Client: The target is the DUF234 domain-containing protein from Thermotoga: MYVCKHCGSAMNKDVEIDIVGIKGNTLYVGECKWSNKKIDVRVLDRLRSKVPYLLKDLQVDNLSVVYYLFSRSGFDGLKETEEVKLVELKDLFR

The starting design is an 88-residue minibinder: MSARERLARRIFEVIERAQERGERVLYLIIILPSGEEIRFALNLSSRRRPDRSDEATVARIMGAMRNFGARRVRLIPRGGPEVEVRLE

Consultant: The structures and all effects on binding here are computed predictions, not measurements.

Client: What does arginine in place of Glu5, in the binder's first helix, do?

Consultant: It is predicted to be tolerated, with no real gain. The glutamate only grazes target Phe93, while the arginine hydrogen-bonds to that residue's backbone. The starting design remains the running best.

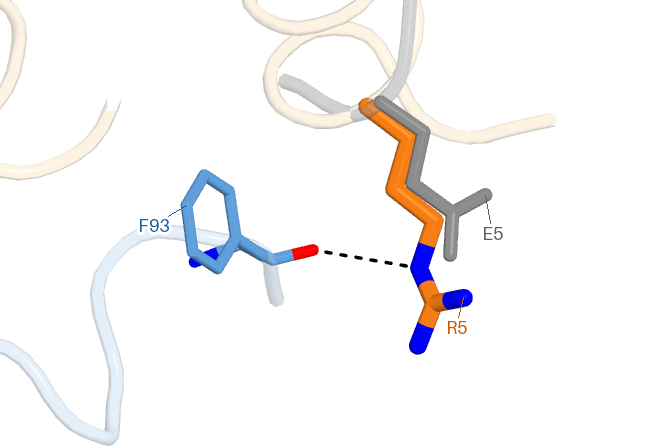
Arginine (orange) in place of Glu5 (gray), with target Phe93 in blue. Here and below, any dashes link polar atoms that lie close in one sampled model; the description keeps to bonds found in a majority of the models.

Client: And leucine in place of Tyr27, on the first strand, with glutamate in place of loop residue Arg52?

Consultant: That mutant comes out far behind in the prediction, with no reliable bound arrangement. Arg52 forms salt bridges with target Glu16 and Asp18, which would probably repel a glutamate. Losing Tyr27, which brushes the target's N-terminus, may also matter.

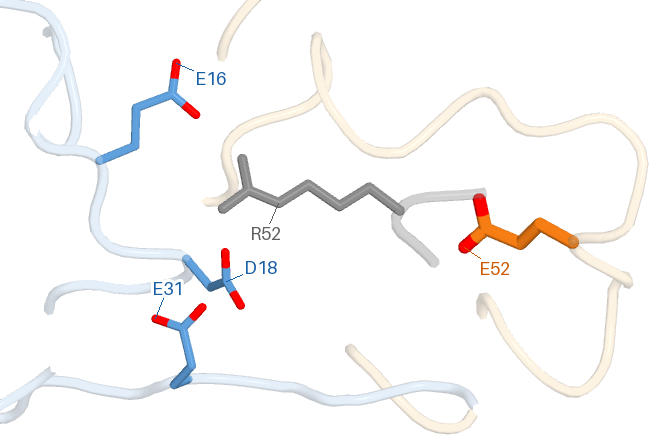
Glutamate in place of Arg52, laid onto the earlier pose, with target Glu16, Asp18 and Glu31.

Client: What about leucine in place of Glu55, in the second helix?

Consultant: It is predicted to bind far worse. Glu55 rests against target Trp34, but the mutant cannot be placed with confidence, so the contacts leave the loss unexplained.

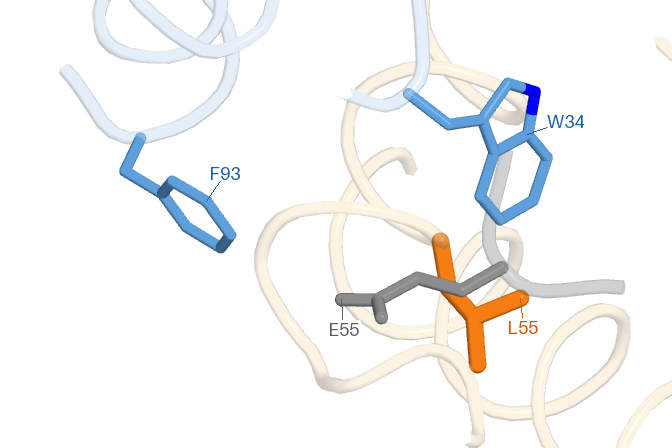
Leucine in place of Glu55, with target Trp34 and Phe93.

Client: Alanine in place of Pro50, in a loop?

Consultant: This comes out ahead in the prediction and becomes the running best. The proline has no consistent contact, and the alanine just reaches target Trp34. Elsewhere, binder Asn43 and Arg60 settle against target Asp18, so perhaps a freer loop lets the interface adjust.

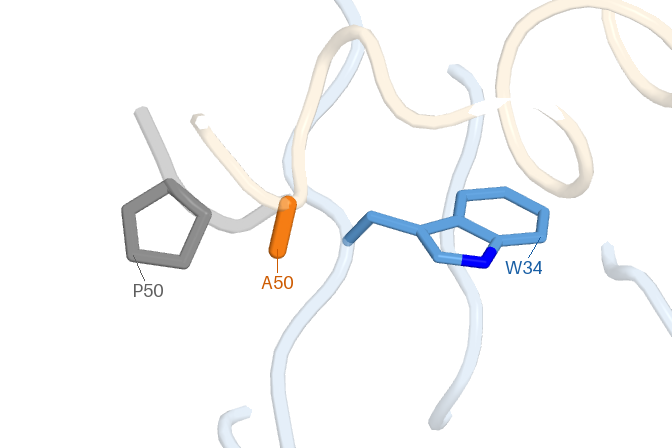
Alanine in place of Pro50, with target Trp34.

Client: Histidine in place of Tyr27, plus isoleucine in place of Phe68 in the second helix?

Consultant: The pair is predicted to be severely damaging, leaving no dependable pose. Phe68 lies against target Tyr28, and Tyr27 skims target Tyr2 and Val3. Either ring could matter, since neither is changed alone.

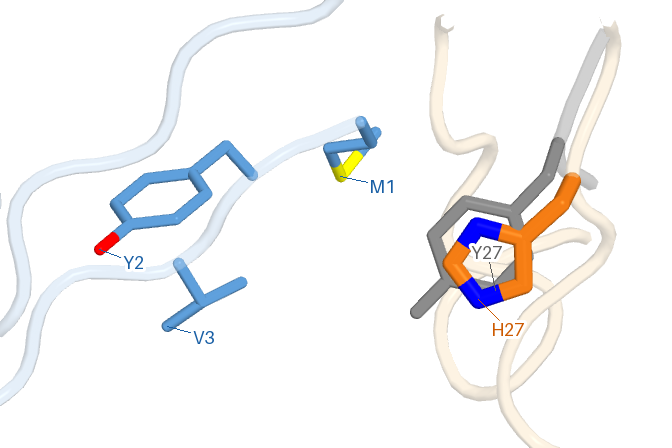
Histidine in place of Tyr27, with target Met1, Tyr2 and Val3.

Client: How does leucine in place of Ala64, in the second helix, fare?

Consultant: It is predicted to boost binding and is carried forward. The alanine makes no lasting contact, whereas leucine reaches target Phe70, plausibly filling a hydrophobic gap. The binder also gains contacts with target Gly8.

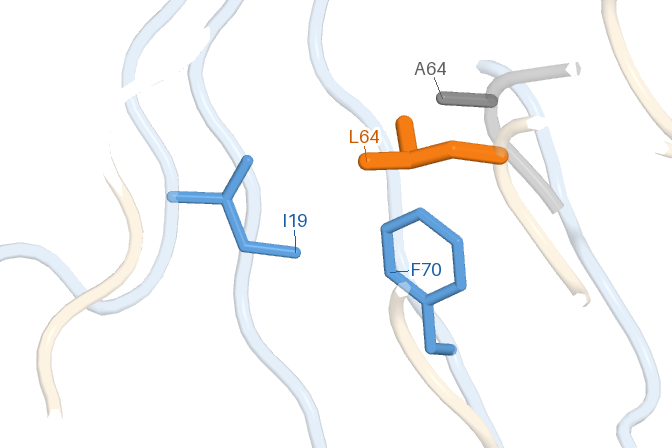
Leucine in place of Ala64, with target Ile19 and Phe70.

Client: Glycine in place of Phe40, on the second strand?

Consultant: That is a poorer predicted binder and is dropped. The ring covers target Ile19, Gly21 and Tyr28, while glycine hardly meets target Val20 and Gly21. Lost nonpolar packing is the likely cost.

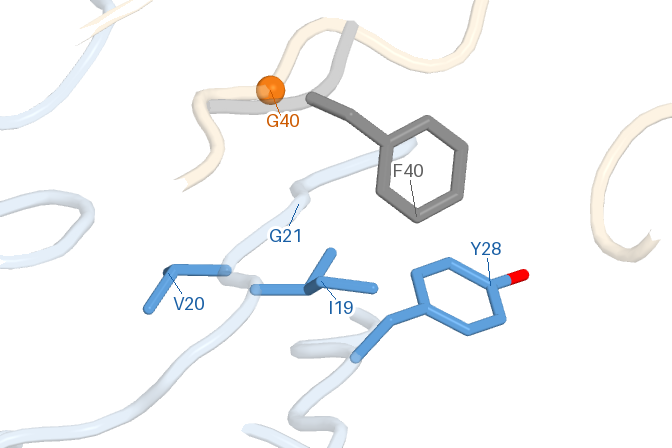
Glycine in place of Phe40, with target Ile19, Val20, Gly21 and Tyr28.

Client: Phenylalanine in place of Leu28 and valine in place of Ile29, both on the first strand?

Consultant: The mutant comes out level in the prediction, so the running best stands. Neither original residue steadily engages the target, nor does the valine. The phenylalanine reaches target Ile19, but binder Arg60 loses its contact there, which may offset the gain.

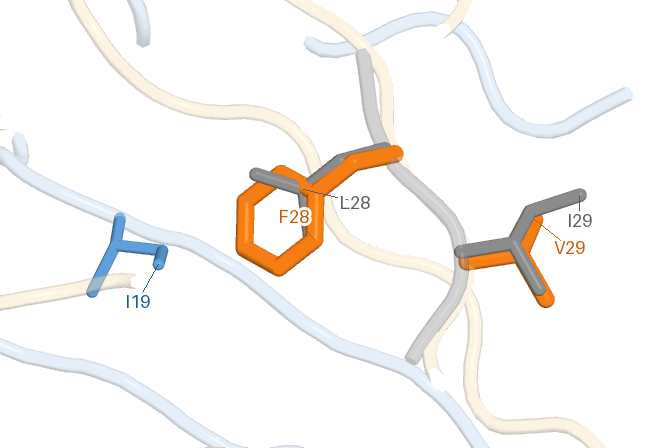
Phenylalanine in place of Leu28 and valine in place of Ile29, with target Ile19.

Client: What of glutamate in place of both Arg24 and Arg49, in the loops?

Consultant: Predicted binding is about the same, and neither is kept. Position 24 trades a hydrogen bond with target Gly8 for bonds with target Ser9. Position 49 no longer puts a positive charge near target Lys33, but finds no partner.

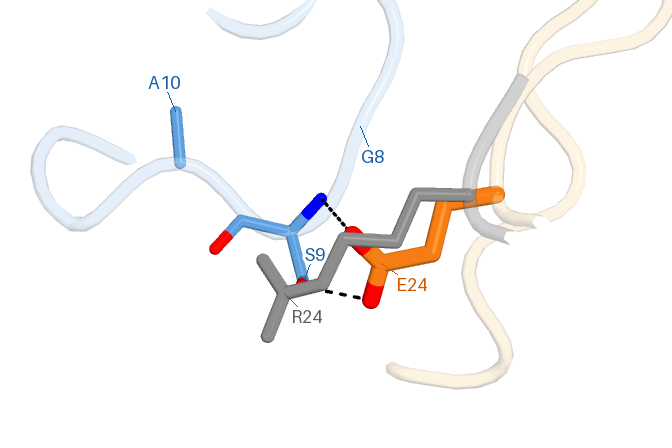
Glutamate in place of Arg24, with target Gly8, Ser9 and Ala10.

Client: Arginine in place of Phe12, in the first helix, with glutamine in place of Arg60, in the second?

Consultant: This mutant is predicted to bind better and becomes the running best. Position 12 has no stable target contact either way. The glutamine gives up a hydrogen bond to the backbone of target Asp18, stays against target Ile19 and Cys32, and adds target Phe70. The whole binder also shifts, and neither mutation can take sole credit.

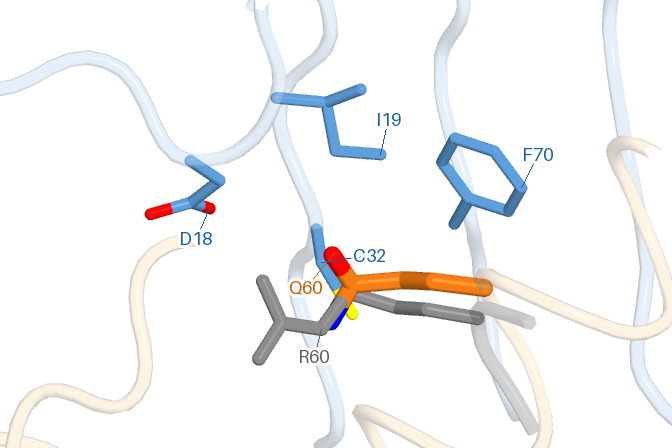
Glutamine in place of Arg60, with target Asp18, Ile19, Cys32 and Phe70.

Client: Leucine in place of Glu36, on the second strand, and phenylalanine in place of Arg66, in the second helix?

Consultant: They are predicted to be tolerated, but are not adopted. Leucine leans on target Lys23 as the glutamate does, while phenylalanine loses the arginine's hold on target Asp91. New contacts elsewhere, such as binder Phe40 with target Val20, may compensate.

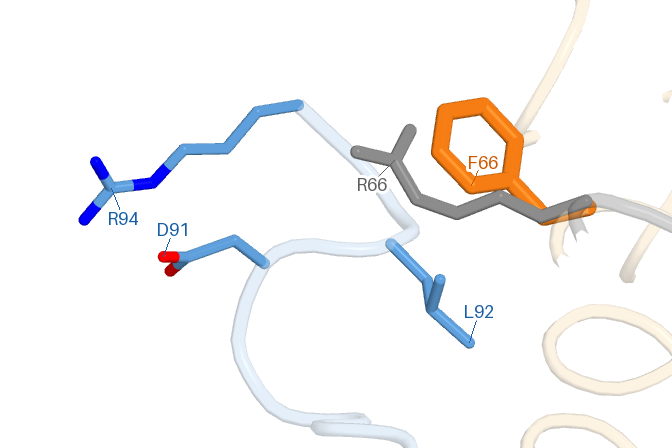
Phenylalanine in place of Arg66, with target Asp91, Leu92 and Arg94.

Client: And arginine in place of Phe40?

Consultant: It is predicted to diminish binding greatly. Arginine still reaches target Ile19 and Tyr28, but the binder moves, and its Glu36 and Ile38 no longer rest on target Lys23. This largely nonpolar patch seems to suit a ring much better than a charge.

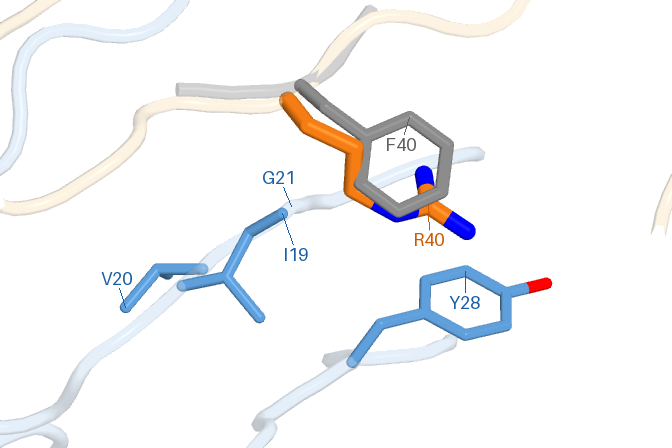
Arginine in place of Phe40, with target Ile19, Val20, Gly21 and Tyr28.

Client: Serine in place of loop residue Asp51?

Consultant: Predicted binding hardly changes, so Asp51 stays. It only brushes target Trp34 and Ser35, and the new serine makes no regular contact, so there is apparently little to lose.

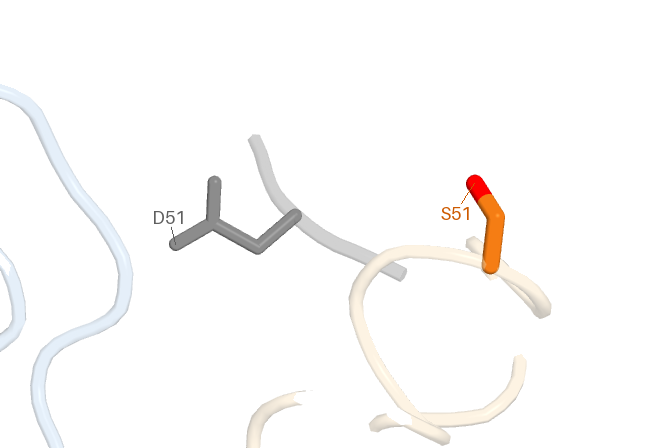
Serine in place of Asp51, with the old binder laid onto the new pose and no target residue near enough to draw.

Client: Leucine in place of both Thr57 and Ala59, in the second helix?

Consultant: The pair is predicted to be advantageous and joins the running best. Ala59 meets only target Trp34, whereas leucine there also reaches target Phe70, Ser71, Leu89 and Leu92. Position 57 has no persistent contact before or after. Filling that mostly hydrophobic pocket probably explains the gain, though no mutant separates the two mutations.

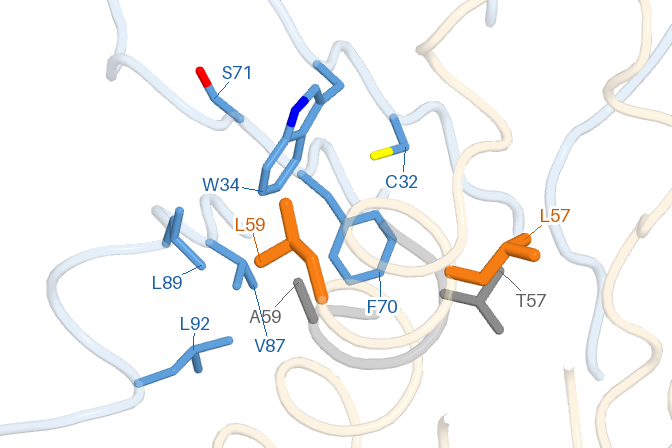
Leucine in place of Thr57 and Ala59, with target residues including Trp34, Phe70, Ser71, Leu89 and Leu92.

Client: What happens with lysine in place of Arg52?

Consultant: It is an equally good predicted binder, and the arginine stays. Lysine keeps the salt bridge to target Asp18 but loses the one to target Glu16, suggesting that a positive charge is enough here.

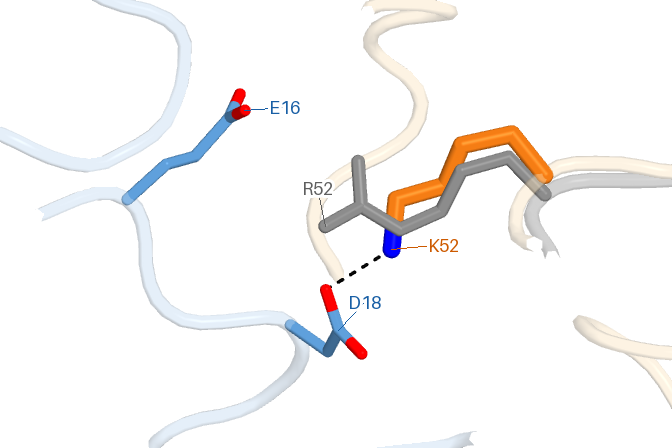
Lysine in place of Arg52, with target Glu16 and Asp18.

Client: Valine in place of Leu64?

Consultant: It comes out about even in the prediction, leaving the running best unchanged. Leucine touches target Tyr68 and Phe70, while valine keeps only Phe70, which may be the contact that counts.

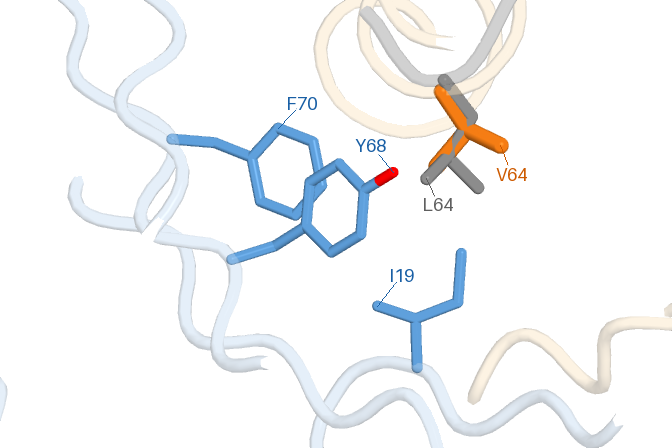
Valine in place of Leu64, with target Ile19, Tyr68 and Phe70.

Client: Which design is best overall?

Consultant: The one carrying Arg12, Ala50, Leu57, Leu59, Gln60 and Leu64. It is predicted to bind far better than the start, with a confidently modelled interface.

Its sequence is: MSARERLARRIREVIERAQERGERVLYLIIILPSGEEIRFALNLSSRRRADRSDEALVLQIMGLMRNFGARRVRLIPRGGPEVEVRLE

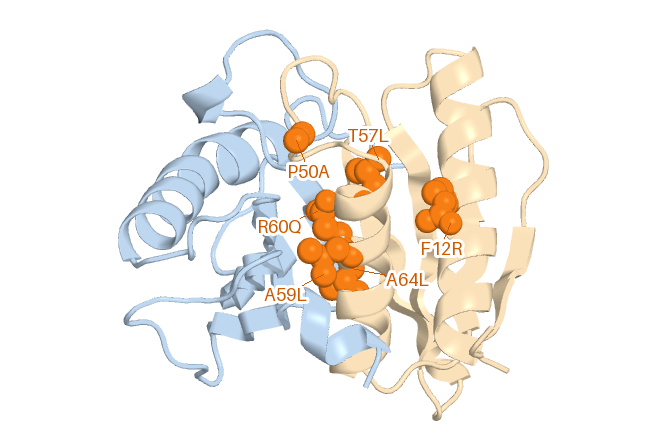
The final complex, with the target pale blue, the binder pale orange and side chains that differ from the start as orange spheres.

Client: So what does this target want from a binder?

Consultant: The predictions favor a paired strand with hydrophobic packing beside it. Binder Arg39, Ala41 and Asn43 make backbone hydrogen bonds with target Ile22, Val20 and Asp18. On that binder strand, position 40 does best as phenylalanine, covering target Ile19 and Tyr28.

Along the second helix, the better designs have aliphatic side chains larger than alanine: leucine at 59, among target Trp34, Phe70, Leu89 and Leu92, and leucine or valine at 64, against target Phe70. A neutral glutamine fits at 60. At loop position 52, arginine or lysine complements target Asp18, and nearby at 50, alanine is preferred to proline.

The predictions argue against glycine or arginine at 40 and leucine at 55. Reversing the charge at 52 or replacing binder Tyr27 or Phe68 also looks risky, although that evidence comes only from paired mutations.